Q: The target is a toprim domain-containing protein from Thermococcus sp., with this sequence: MYAENYKRFLELIDEVREFEGAIVVEGPRDEVALRNLGVRVEIIRLSRLPLSETALIASSFGNVMILTDFDSAGEELAGKLLRYLEGFPCRVDSKTRRELRRIVKKDIKGVEDLYRLYLKTASVSDPQWRGYNEAKKDRASPHFS

The starting minibinder is: QLEELAEEARALIAELRRKGKSRQVRLAIAFLRIVERVIAGADGGDDDGDLTPEEMQRLLEIFFKAKAEGNKELMRMIKRLVKAEARRRRQ

A: All structures and binding outcomes here are computed predictions, and none comes from an experiment.

Q: The first trial makes Q57W/V82Y/R89K in the binder, with position 57 in helix 3 and the others in helix 4. What do the old residues touch, and what happens?

A: The starting design cannot be placed reliably on the target, so its contacts are unknown. These replacements are predicted to weaken binding. The variant's placement is also uncertain, leaving no structural explanation. The start remains the reference, the best design so far, on which each trial builds.

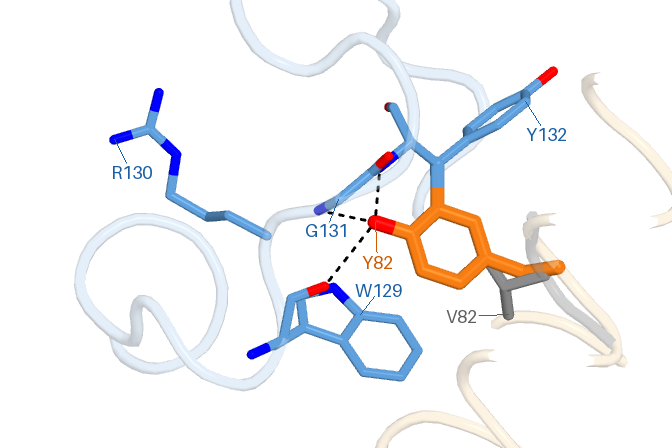
Binder replacement V82Y is shown with target W129, R130, G131 and Y132, with the old side chain in gray, the new one in orange and target residues in blue. These views use one predicted model apiece and draw its polar contacts as dashes; some don't hold up in repeat predictions, and the text doesn't count them.

Q: What about Q57R alone, adding a positive charge to helix 3?

A: It is expected to reduce affinity. Neither version has a dependable position on the target, so contacts cannot say why.

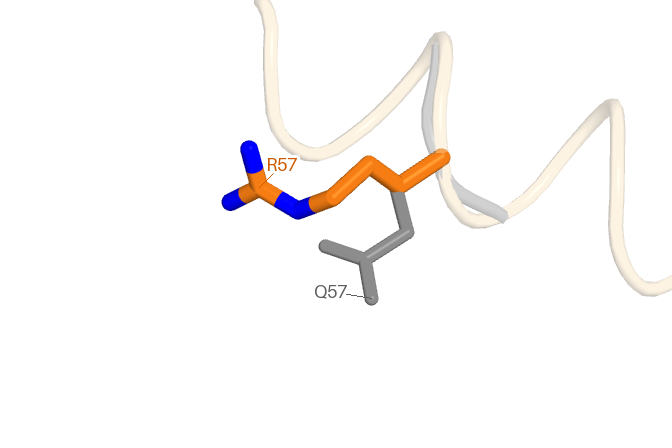
Binder replacement Q57R is shown, with no target residue near enough to draw.

Q: How does M56L/F64W/V82F fare, bringing larger aromatic side chains to helices 3 and 4?

A: This combination is predicted to weaken binding. No clear binding mode emerges, and the three effects cannot be separated.

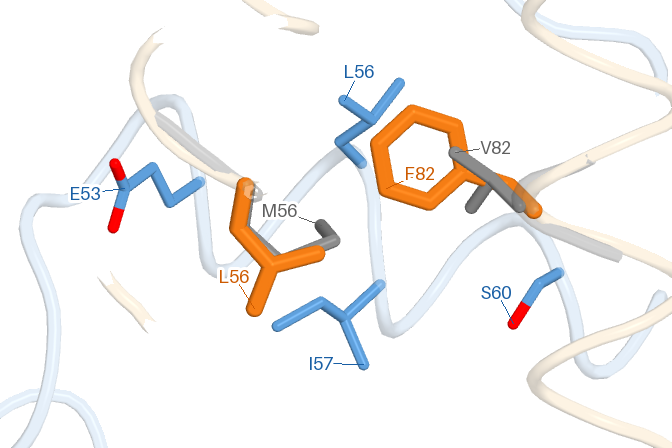
Binder replacements V82F and M56L appear with target E53, L56, I57 and S60.

Q: L60N/V82F/A86N pairs that same phenylalanine with an asparagine in each of those helices. What follows?

A: The set is expected to reduce affinity. Where this variant sits is again unresolved, so the cause stays open.

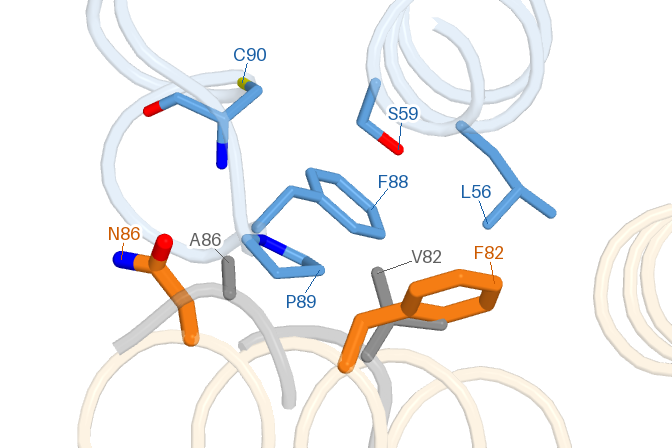
Binder replacements V82F and A86N are drawn with target L56, S59, F88, P89 and C90.

Q: And Q57E/F64V/R89F, which makes the same helices more negative overall?

A: These too are predicted to weaken binding, with no trustworthy interface to interpret. The start is still the reference.

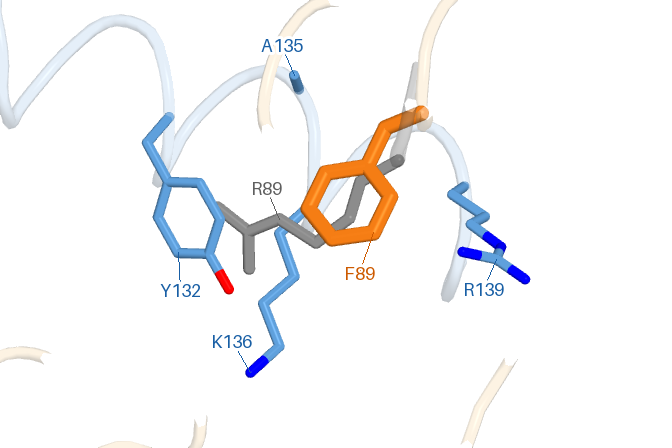
Binder replacement R89F is shown beside target Y132, A135, K136 and R139.

Q: L59I/L60T/V82F changes two neighboring leucines in helix 3 along with the helix 4 valine. What is the result?

A: Predicted affinity is about the same, so the replacements are dropped. This variant can be placed, however. Binder T60 rests against target I57, and binder F82 meets target L56, F88 and P89, while binder I59 makes no consistent contact. Reaching these nonpolar residues does not appear to be enough by itself.

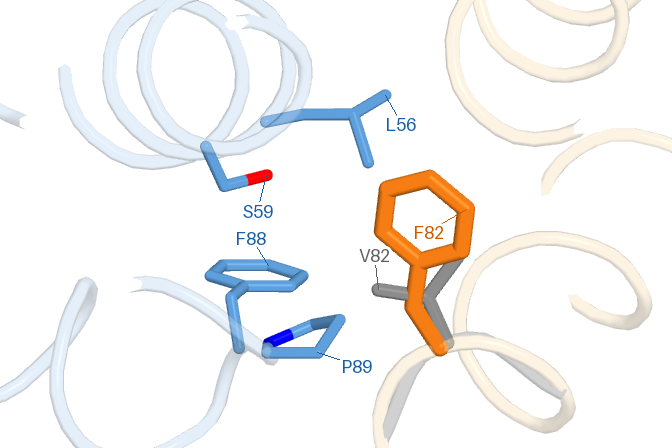
Binder replacement V82F appears with target L56, S59, F88 and P89.

Q: What does L60Y do, putting an aromatic ring in helix 3?

A: It leaves expected affinity essentially unchanged and is not kept. Binder Y60 lies against target S52, L56 and F88, plausible partners for a ring bearing a hydroxyl, but the contacts bring no evident advantage.

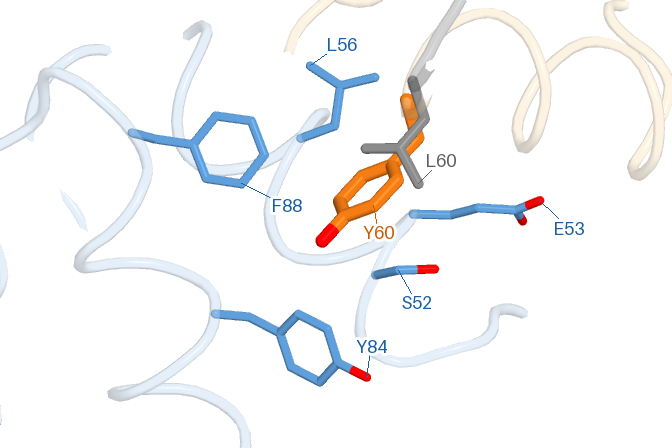
Binder replacement L60Y is drawn with target S52, E53, L56, Y84 and F88.

Q: K79Q exchanges a helix 4 lysine, whose contacts are unknown, for a neutral amide. How does it compare?

A: It is predicted to strengthen binding greatly, and this design becomes the reference. Binder Q79 hydrogen-bonds to target S59 and sits against target S60 and P89. Glutamine can both donate and accept hydrogen bonds, and it is less costly to bury than a charged lysine. That probably suits this spot, where small polar side chains border a nonpolar patch.

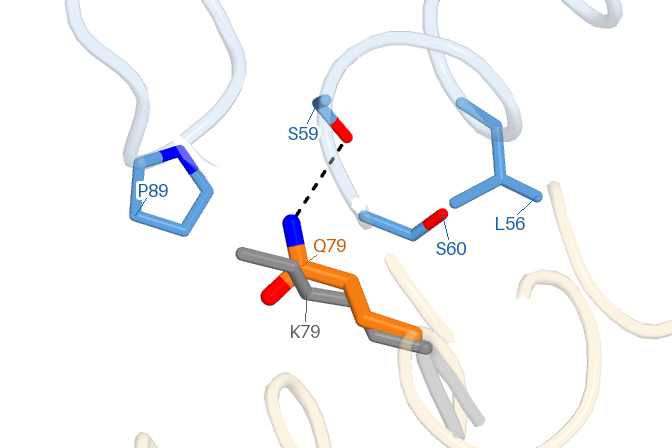
Binder replacement K79Q is shown with target L56, S59, S60 and P89.

Q: Next is K67D/Q79M/R87S. What do those residues contribute, and what happens without them?

A: Binder K67, in helix 3, hydrogen-bonds to the backbone of target G87. In helix 4, binder Q79 has the contacts just described, and binder R87 leans on target F61. The trial is expected to reduce affinity sharply, and the binder no longer has a reliable placement. Methionine cannot reproduce the amide's hydrogen bonding, and aspartate cannot donate to a backbone carbonyl. Either could matter, but neither is isolated.

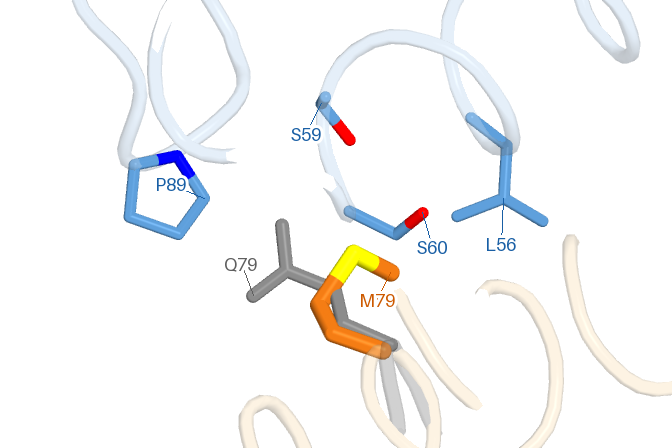
Binder replacement Q79M appears with target L56, S59, S60 and P89.

Q: Binder M75, in helix 4, only grazes target P89. What comes of M75Q?

A: Little change in binding is predicted, so methionine stays. Binder Q75 has no lasting contact, while binder I78 gains one with target L56. The original contact was probably too marginal for its loss to matter.

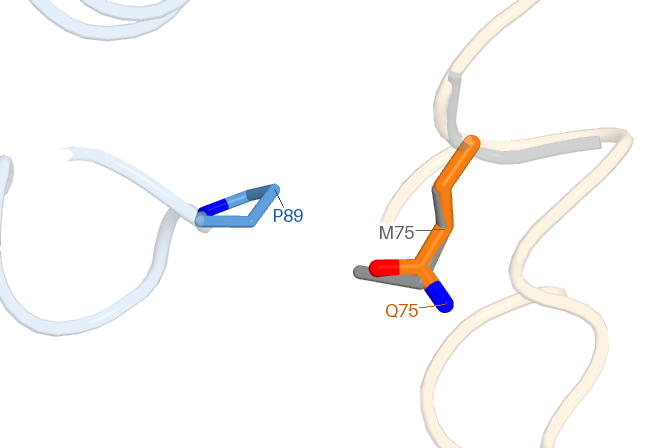
Binder replacement M75Q is drawn with target P89.

Q: What about P53L/L59P/K83P?

A: In helix 3, binder P53 and L59 just brush target E53 and L56, respectively. In helix 4, binder K83 lies on target S60 and F61. Replacing them is predicted to weaken binding greatly, and the variant's position becomes uncertain. Proline lacks the backbone hydrogen that a helix needs, so the new prolines may distort both helices, though the individual effects are unknown.

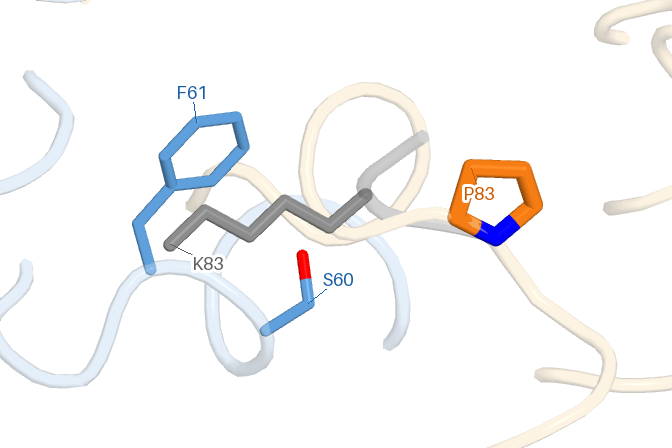
Binder replacement K83P is shown with target S60 and F61.

Q: K67R keeps the positive charge on the binder residue that bonds to the backbone of target G87. Does it matter?

A: It is expected to reduce affinity, so the reference keeps lysine. Binder R67 still bonds to that backbone, and binder L60 and I78 gain contacts with target E53 and L56, respectively. These contacts do not explain the decline.

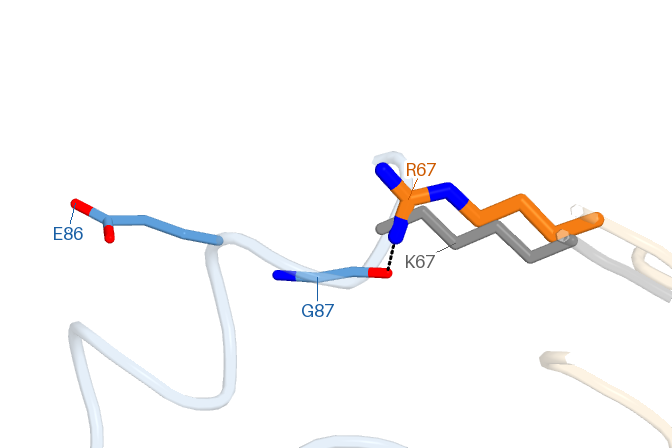
Binder replacement K67R appears with target E86 and G87.

Q: How does E15R/S22P/Q57H turn out?

A: Binder E15, in helix 1, and S22, in helix 2, have no regular contact with the target, while binder Q57 lightly touches target E53. Together the replacements are expected to enhance affinity, and all three enter the reference. Binder R15 and P22 remain off the interface, H57 still only skims target E53, and binder I78 now meets target L56. That contact also appeared in trials without a gain, so the reason is unclear. An effect on the binder's own fold is possible.

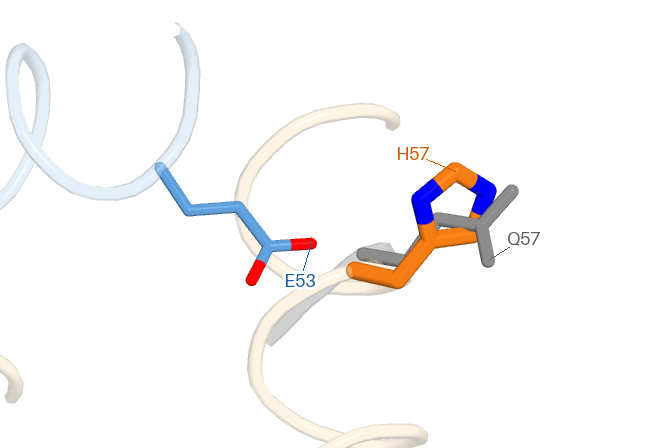
Binder replacement Q57H is drawn with target E53.

Q: In this reference, binder L60 nestles against target S52, L56 and F88. What does L60Y do here?

A: Predicted binding stays about level, and leucine is retained. Binder Y60 keeps those partners and adds target E53. Binder H57 also gains a hydrogen bond to target E53, and binder F64 reaches target G87. The site seems to tolerate the ring without rewarding the extra contacts.

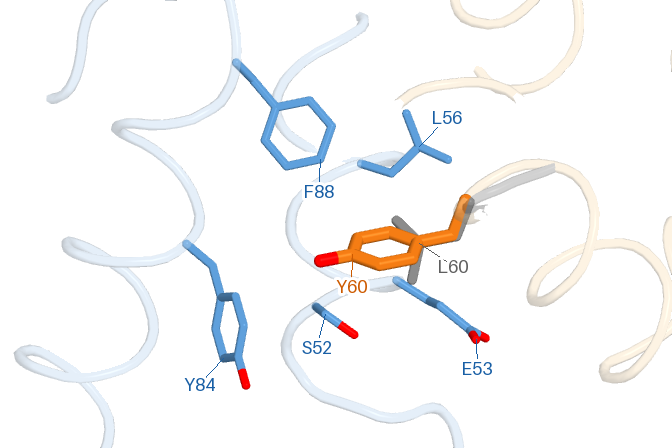
Binder replacement L60Y is shown among target S52, E53, L56, Y84 and F88.

Q: L59P/L60P/A86S changes that leucine, its neighbor that grazes target L56, and a helix 4 alanine resting on target F61. What happens?

A: The trial is predicted to weaken binding substantially. Binder P59 still grazes target L56, binder P60 meets target S52, E53 and L56, and binder S86 only just reaches target I57. Binder M56 loses target E53 and I57, and binder I78 loses target L56. Consecutive prolines probably disturb helix 3, and polar serine may suit the target's F61 ring poorly, but their shares cannot be separated.

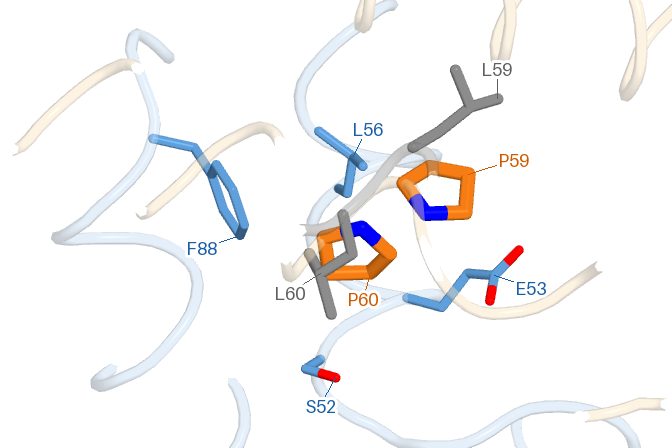
Binder replacements L60P and L59P appear with target S52, E53, L56 and F88.

Q: And L59I/K83E/A86G?

A: Binder L59 is marginally in touch with target L56, binder K83 covers target S60 and F61, and binder A86 also meets that ring. This set is expected to reduce affinity severely, and no dependable arrangement remains. Glutamate shortens the side chain and reverses its charge, while glycine removes a methyl group and tends to loosen helices. Together they may undermine the packing around target F61.

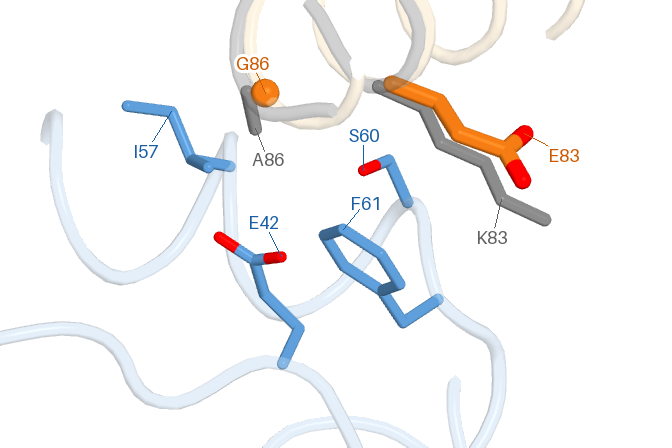
Binder replacements A86G and K83E are drawn with target E42, I57, S60 and F61.

Q: What does F64M/K67R/A86V give?

A: Beforehand, binder F64 lies against target F88, binder K67 bonds to the backbone of target G87, and binder A86 touches target F61. The combination is predicted to strengthen binding and becomes the reference.

Binder M64 and V86 keep their predecessors' partners, while binder R67 bonds to the backbone of target E86 and leans on target F88. Binder M75 and R76 settle against target P89, and binder L60 trades target F88 for E53. Binder M56 loses target E53, and binder R90 loses a salt bridge to target E31.

Valine may fill the space beside target F61 better, and flexible methionine may make room for arginine. Since K67R alone was unfavorable in an earlier reference, its effect may depend on its neighbors or be outweighed by them.

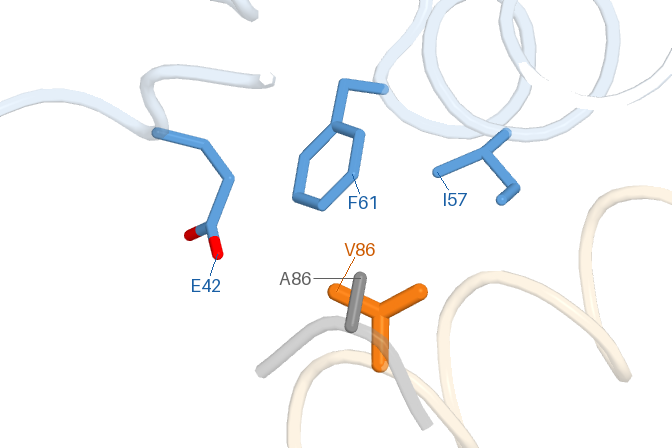
Binder replacement A86V is shown with target E42, I57 and F61.

Q: Which design is best overall?

A: The current reference, carrying E15R/S22P/Q57H/F64M/K67R/K79Q/A86V. These replacements are expected to enhance affinity greatly over the start, and the interface is modelled with confidence.

Its sequence is: QLEELAEEARALIARLRRKGKPRQVRLAIAFLRIVERVIAGADGGDDDGDLTPEEMHRLLEIFMKARAEGNKELMRMIQRLVKAEVRRRRQ

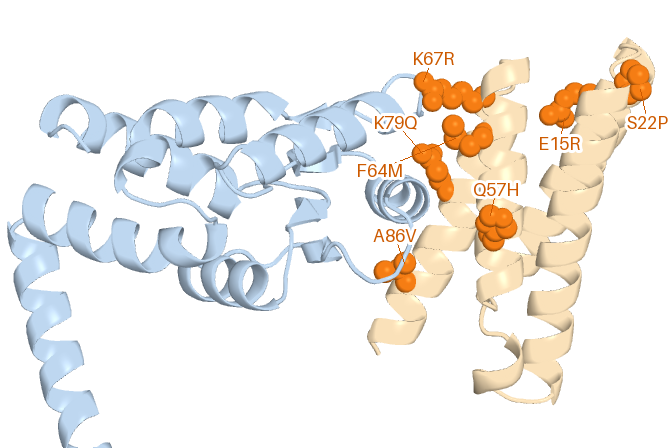
The whole final complex is shown with the target in pale blue, the binder in pale orange and side chains that differ from the start as orange spheres.

Q: What does this target want from a binder?

A: The predictions favor two intact helices, 3 and 4, covering the nonpolar surface formed by target L56, I57, F61, F88 and P89. Mostly hydrophobic side chains do this work. Binder L60, F63, I78 and V82 gather around target L56, with V82 also reaching target I57. Binder F63, M64 and M75 meet target F88, binder M75 and R76 meet target P89, and binder K83 and V86 cover target F61.

Polar groups are favored where they have partners. The clearest case is a neutral glutamine at binder position 79, which in the final model hydrogen-bonds to target S59 and the backbone of target P89. Long, positive side chains add further links: binder R67 bonds to the backbone of target E86, while binder R90 forms a salt bridge with target E42 and bonds to the backbone of target I43.

The predictions disfavor lysine at binder position 79 and K67R on its own, and tyrosine at 60 offers nothing over leucine. On evidence from combined replacements only, they also argue against prolines at binder positions 59, 60 and 83, acidic residues at 67 and 83, methionine at 79, and glycine or serine at 86.